# Side-chain swaps in a minibinder against phosphopantetheine adenylyltransferase

The target was phosphopantetheine adenylyltransferase from Actinomycetes, an enzyme of coenzyme A biosynthesis.

Target sequence: MRKAVCPGSFDPVTMGHLDIIGRAAQQYDEVTVLVTANPNKPSGMFTVDERLALIKESTAHFVNVKVDNWAGLLVDYTTANGIDAIVKGLRTALDYEYELPMAQMNRKLAGVDTLFLMTDPQYGYISSTLCKEVTKYGGDVSDMLPPAVAAAIVEKVKS

Starting minibinder, 63 residues: MDPSDILSEEEKERLKELLYYMYNGYGLDDDEMKDFRALYDKLEPYEGAYNAAVESAFEYYYG

Co-folded model of the target and the binder:
Amino acid sequence: MRKAVCPGSFDPVTMGHLDIIGRAAQQYDEVTVLVTANPNKPSGMFTVDERLALIKESTAHFVNVKVDNWAGLLVDYTTANGIDAIVKGLRTALDYEYELPMAQMNRKLAGVDTLFLMTDPQYGYISSTLCKEVTKYGGDVSDMLPPAVAAAIVEKVKS
Amino acid sequence: MDPSDILSEEEKERLKELLYYMYNGYGLDDDEMKDFRALYDKLEPYEGAYNAAVESAFEYYYG
Repeated sequence: MRKAVCPGSFDPVTMGHLDIIGRAAQQYDEVTVLVTANPNKPSGMFTVDERLALIKESTAHFVNVKVDNWAGLLVDYTTANGIDAIVKGLRTALDYEYELPMAQMNRKLAGVDTLFLMTDPQYGYISSTLCKEVTKYGGDVSDMLPPAVAAAIVEKVKS
Repeated sequence: MDPSDILSEEEKERLKELLYYMYNGYGLDDDEMKDFRALYDKLEPYEGAYNAAVESAFEYYYG
């Protein structure tokens, strides 16, 4: 059984994230979307529980995707759960340059491989931060977000 | 080249912090990414310096 993890803050999950998750789900028997929240920073727009629920709804059409959260070293999660690969989306060759040595160290020290997937150019401009900023100024980001997330982000900026 | 010859102690501590965020899947916000790129740009001209900095950070996490 081959298992992968897609880690991220997912505040919120975007269509760029779903593209990477779905492509990992085609190559692995199980994919965990792992919500990691930085304890050293203020809370994001969505709570961890809200992020988990939005991801679960947005990935329900994948039969082999599950959602979890983690507060610790990523490799401790991968070791405890028998994860074979960490999945990372890359937008540019420079992103690869940043990530390659960390992938090598993860393999050396924890025995976990990193799968790099090049982001589809149609999603290359999408980020959770961009979606939040545009929505705060009244812009429409519904093409950038899963439908449940698009509805949720509008409600968040009203509150 | 050893990153201790390129980066100040403050810069090395900042790089370790940013690598920790990237490593654990937290991601970097815009200001953090700007800091990371600036540090990477200082190391990039020196063969192996960034790799050595990453190795040092991982030894710290696992140490």

The site on the target combined a largely nonpolar helical face (L94, Y98, P101, M102, M105, N106 and L109), a hydrophobic patch at L73 to V75, and a loop from T36 to K41. The binder began with helices 2 and 3 against the helical face, the end of helix 1 on the patch, and the following loop along the target's loop.

All structures and binding outcomes here were computer predictions, not measurements. Each trial was compared with the parent sequence, meaning the best design up to that point.

## Trial 1: F36D and Y62F

Swapping in F36D and Y62F brought a large predicted loss. Binder F36 had rested on target Y98, and binder Y62 on target V75 and L109. The variant could not be placed reliably, so its contacts were unknown. Burying a charged aspartate where a ring had been was a plausible cost, although neither swap was tested alone.

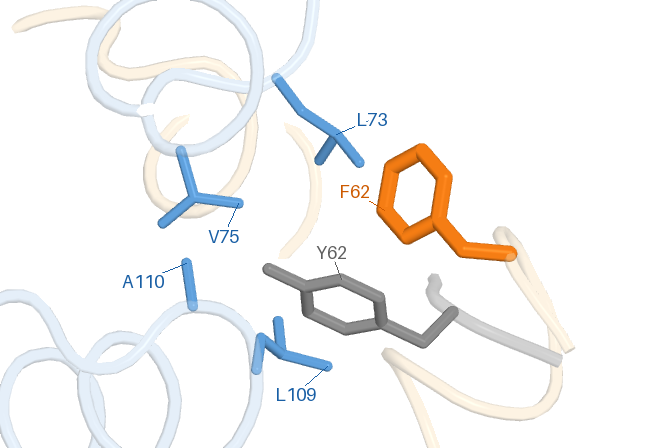
Y62F near target L73, V75, L109 and A110, with the old side chain gray, the new one orange and target residues blue. Only one of the repeated predictions is pictured each time, with dashes for its possible hydrogen bonds; the discussion ignores those that don't recur across predictions.

## Trial 2: Y50F

Y50F was predicted to diminish binding. On binder helix 3, Y50 had touched target Y98 and P101 and hydrogen-bonded to the Y98 backbone. Phenylalanine, which lacks only the hydroxyl, kept just the P101 contact. Binder Y20 also left target L73, and binder M22 lost its backbone hydrogen bond to target K88. The hydroxyl probably anchored the ring against the helical face.

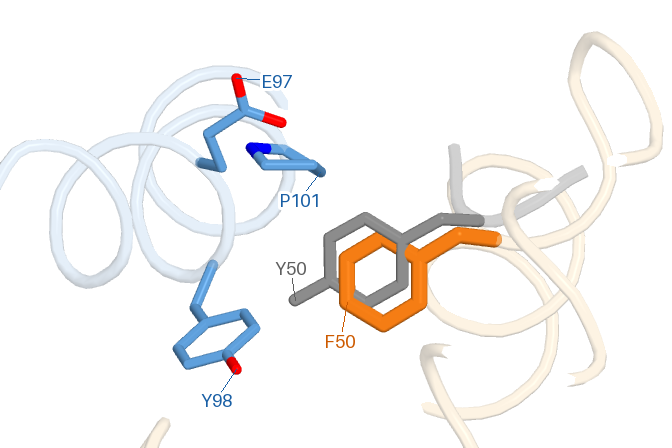
Y50F beside target E97, Y98 and P101.

## Trial 3: N51P and Y62F

N51P with Y62F left predicted binding about level, and the parent sequence stayed. Proline at binder position 51 met target P101 as asparagine had. The ring at binder position 62 traded target V75 and L109 for L73, while binder E55 gained a salt bridge to target K108. Tolerance of Y62F here pointed to F36D as the likelier cause of the loss in trial 1.

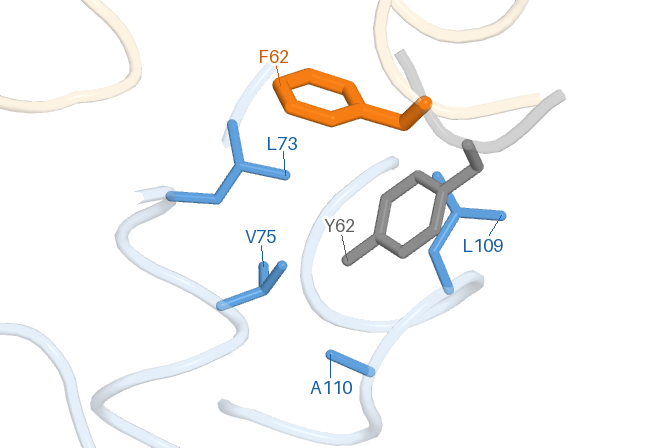
Y62F with target L73, V75, L109 and A110.

## Trial 4: F58L

F58L made no appreciable difference to predicted binding. Binder F58, on helix 3, had lain across target M102, M105 and L109; leucine reached only the two methionines. New contacts from binder E59 to target M105 and binder Y62 to target A110 may have compensated for the smaller side chain.

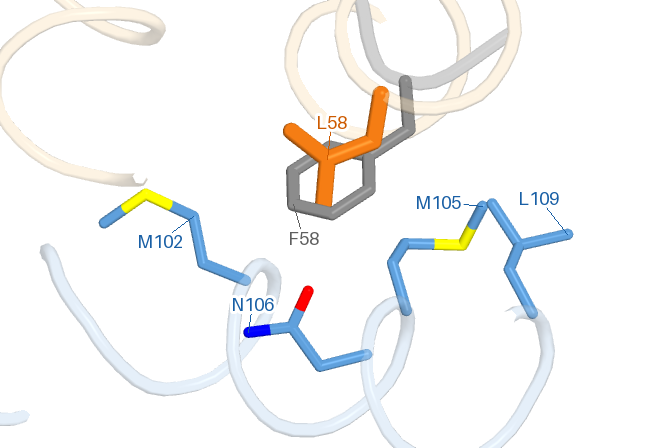
F58L facing target M102, M105, N106 and L109.

## Trial 5: G25M and Y26L

The loop swaps G25M and Y26L gave a predicted loss. Binder M25 kept glycine's backbone hydrogen bond to target T36 and reached target P7 and K88. Binder L26 covered target T36 to N38 but missed P39, which tyrosine had touched. Binder Y20, Y21 and M22 lost their respective links to target L73, N38 and K88. Losing either the flexible glycine or the broad ring could have unsettled this stretch.

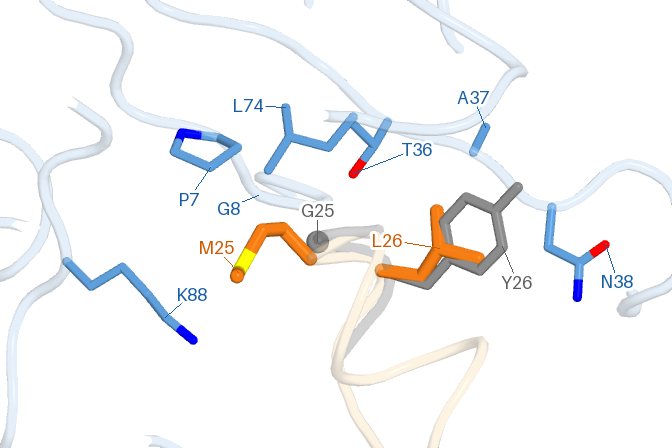
G25M and Y26L among target P7, T36, A37, N38 and K88.

## Trial 6: F58T

With F58T, predicted binding was essentially unchanged. Threonine held only target M105, giving up M102 and L109. Binder E59 picked up target M105 and binder Y21 reached target N40, while binder Y20 left target L73. Together with F58L, this suggested that the bulk of phenylalanine offered little net benefit at this position.

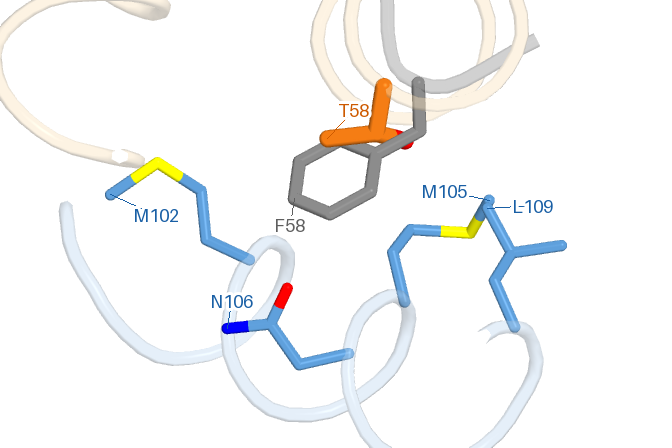
F58T opposite target M102, M105, N106 and L109.

## Trial 7: Y50F and F58L

Combining Y50F and F58L was predicted to diminish binding sharply. The original rings had spanned the target's helical face from Y98 to L109, but the variant gave no dependable structure for comparison. Since Y50F alone had cost less and F58L alone had been neutral, the smaller residue at 58 may have been tolerable only while binder Y50 anchored the helix.

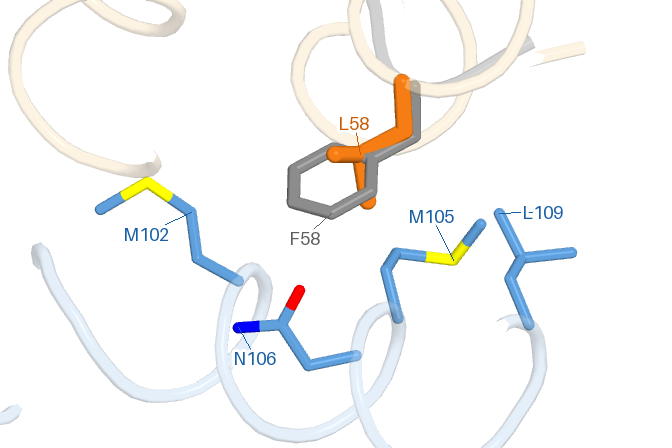
F58L, with the variant overlaid on the earlier design's pose, near target M102, M105, N106 and L109.

## Trial 8: E55K and F58Y

E55K and F58Y produced a predicted gain, and both entered the parent sequence. Binder K55 touched target M105 as glutamate had. Binder Y58 kept the contacts of phenylalanine, added target N106, and hydrogen-bonded to both N106 and the M102 backbone. Binder Y23 shifted from target V75 and N106 to M102, and binder Y20 lost target L73.

A ring with a polar tip appeared to suit this nonpolar surface with hydrogen-bond partners close by. That would fit the neutral results for leucine and threonine, which made no such bonds, but a contribution from E55K could not be excluded.

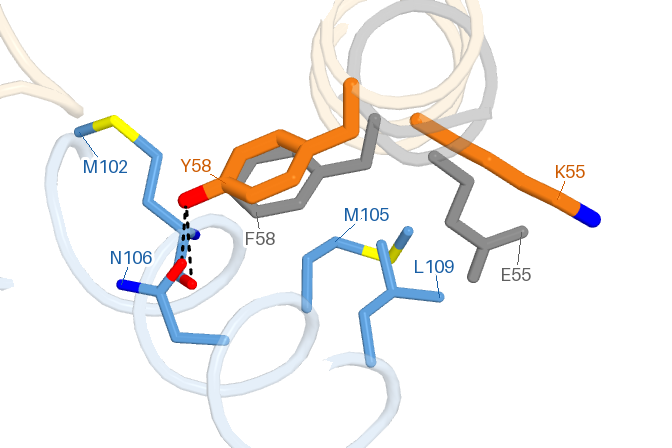
E55K and F58Y alongside target M102, M105, N106 and L109.

## Trial 9: A49L

A49L was predicted to boost binding and was carried forward. Neither residue at this helix 3 position made a lasting target contact. Elsewhere, binder Y23 gained target M105 and a backbone-to-backbone hydrogen bond with target L74. Binder N24 moved from target L73 and L74 to G72, and binder Y21 left target K41. These exchanges did not clearly explain the gain; better packing within the binder was one possibility.

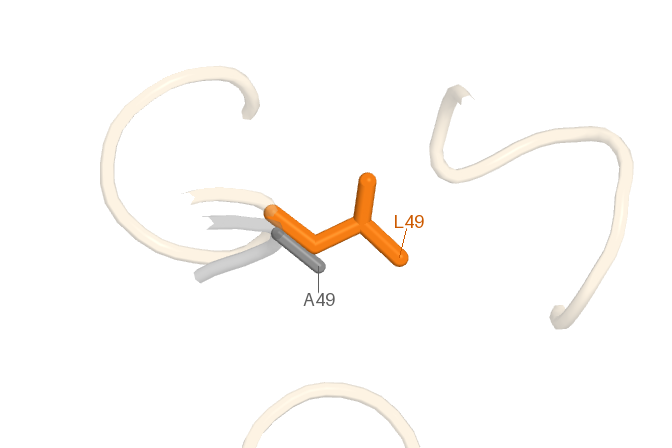
A49L, with no target residue near enough to be drawn.

## Trial 10: Y40W

A large predicted loss followed Y40W. In the parent sequence, Y40 on binder helix 2 had leaned on target Y98, whereas the variant had no trustworthy placement. Tryptophan is bulkier and lacks the hydroxyl, so a poor fit was plausible. An aromatic side chain alone was evidently not enough.

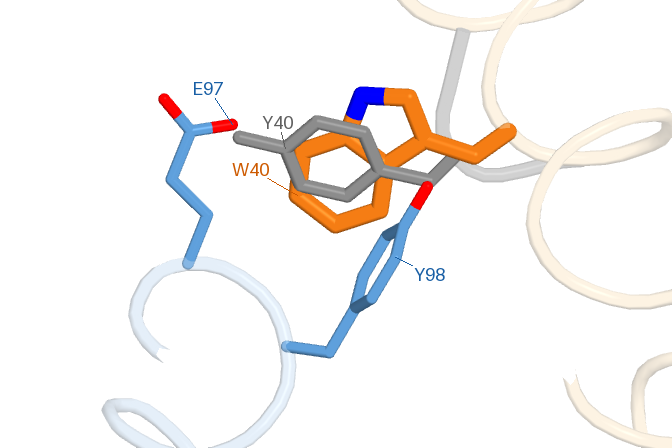
Y40W next to target E97 and Y98.

## Trial 11: Y21H and Y26N

Y21H and Y26N together were predicted to diminish binding greatly. Binder H21 stayed on target N38 and added a hydrogen bond to it. Binder N26 hydrogen-bonded to target S9, T36 and A37, but lost tyrosine's packing against A37, N38 and P39. Binder Y23 also lost its hold on target L74 and M105, although other residues gained contacts.

The extra hydrogen bonds did not rescue the design, perhaps because polar groups must shed water to form them. Both trials that removed binder Y26 fared poorly, but each included a second swap.

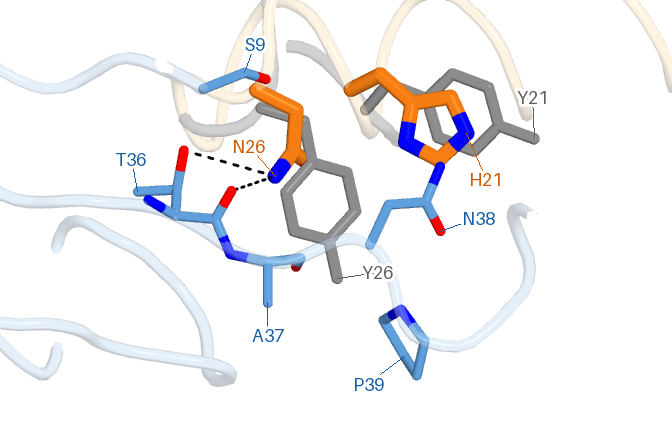
Y21H and Y26N near target S9, T36, A37, N38 and P39.

## Trial 12: Y23A

Y23A yielded a predicted gain and joined the parent sequence. Near the end of binder helix 1, Y23 had contacted target L73, M102 and M105 and shared a backbone hydrogen bond with L74. Alanine only grazed target L74 and M102. However, binder N24 returned to target L73 and the L74 backbone, and binder Y58 recovered its hydrogen bond to the target M102 backbone, which had lapsed in the parent.

The large ring may have crowded these two residues. The gain came despite losing the salt bridge from binder D29 to target K41 and the contact from binder M33 to target Y98.

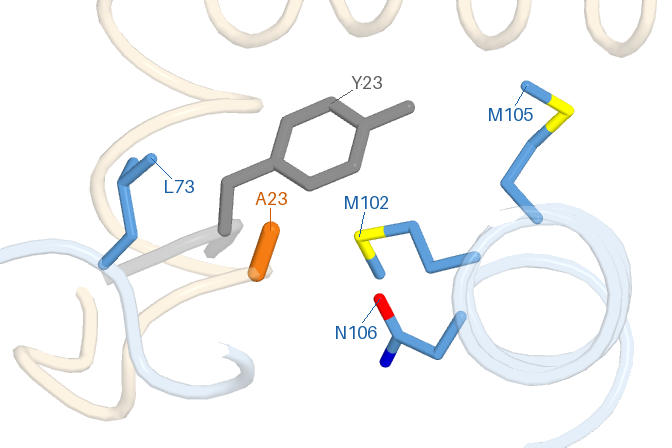
Y23A among target L73, M102, M105 and N106.

## Trial 13: N24W

N24W caused a large predicted loss. At the end of binder helix 1, asparagine had touched target L73 and hydrogen-bonded to the L74 backbone. Tryptophan lay against target G72 and L73 without that bond, and binder Y58 lost its bond to the target M102 backbone. The position seemed to suit a compact polar group better than a broad hydrophobic one.

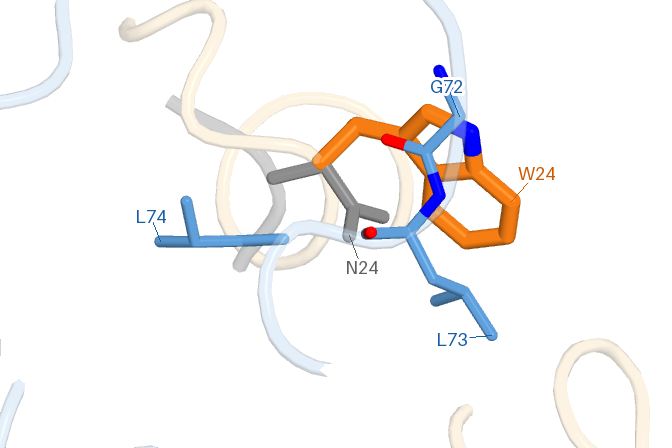
N24W beside target G72, L73 and L74.

## Trial 14: K12L

Predicted binding held steady with K12L, which was not kept. Neither lysine nor leucine at this position on binder helix 1 engaged the target consistently, so the added hydrophobic surface presumably had nothing to bind.

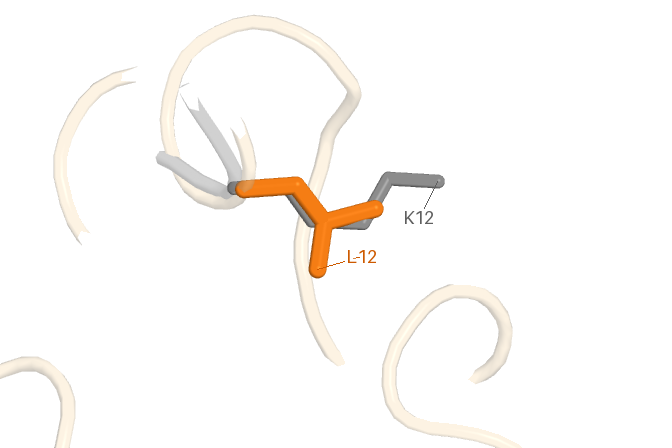
K12L, with no target residue within drawing range.

## Trial 15: S56E

S56E was predicted to be neutral and was left out. Although on binder helix 3, neither serine nor glutamate made a persistent target contact. The new charge probably stayed clear of the interface.

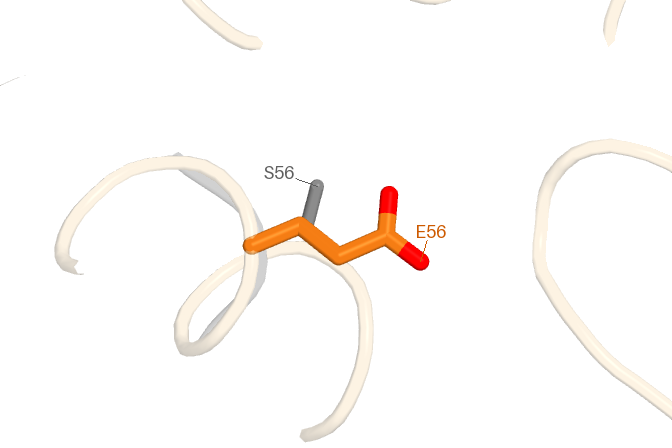
S56E, with no target residue close enough to show.

## Trial 16: L19F and N24H

L19F with N24H resulted in a predicted loss. On binder helix 1, F19 settled against target M102, which leucine had only brushed. Binder H24 touched target G72 and L73 but lacked asparagine's bond to the L74 backbone. Binder Y58 lost its hydrogen bonds to target M102 and N106, and contacts gained by binder A23, D29 and M33 did not make up the difference. The pattern resembled N24W, though F19 might also have crowded binder Y58.

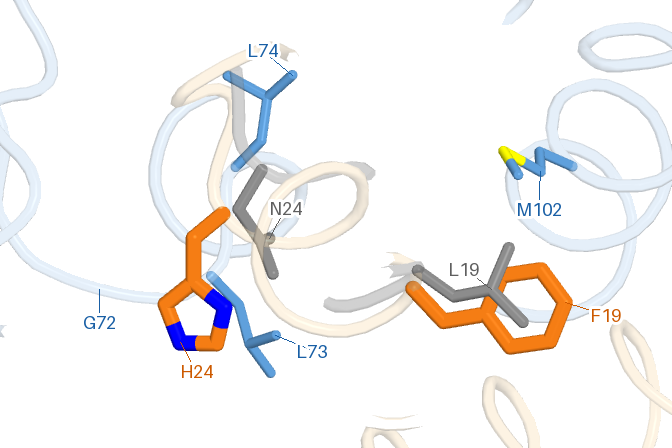
L19F and N24H near target G72, L73, L74 and M102.

## The final design

The best design came from trial 12 and carried Y23A, A49L, E55K and F58Y. It showed a large predicted gain over the start, with a confidently modelled interface.

Final sequence: MDPSDILSEEEKERLKELLYYMANGYGLDDDEMKDFRALYDKLEPYEGLYNAAVKSAYEYYYG

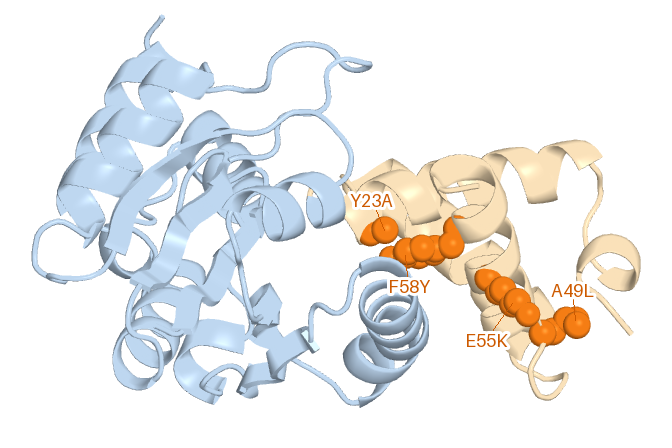
The final complex, with the target pale blue, the binder pale orange and side chains that differ from the start as orange spheres.

## What the predictions favored

Against the target's helical face, the predictions favored tyrosines that both packed and hydrogen-bonded: binder Y50 at the target Y98 backbone, and binder Y58, introduced with K55, at target M102 and N106. Binder F36 and Y40 supplied rings against target Y98, and binder M22 and V54 added nonpolar contact with target M102. Binder positions 51 and 62 tolerated proline and phenylalanine as a pair.

At the hydrophobic patch, the preference was for a small residue at binder position 23 beside an asparagine at 24 that could reach the target L74 backbone. Along the target's loop, the best design retained binder Y21, G25 and Y26, plus a salt bridge from binder E32 to target K41. Leucine was favored at binder position 49 without any steady target contact.

The predictions argued against removing the hydroxyl at binder position 50 or placing tryptophan at 24 or 40. Less certainly, because the swaps came in pairs, they also disfavored a charge at 36, histidine at 24 and loss of the ring at 26. Added contacts were a poor guide when they came at the expense of existing ones.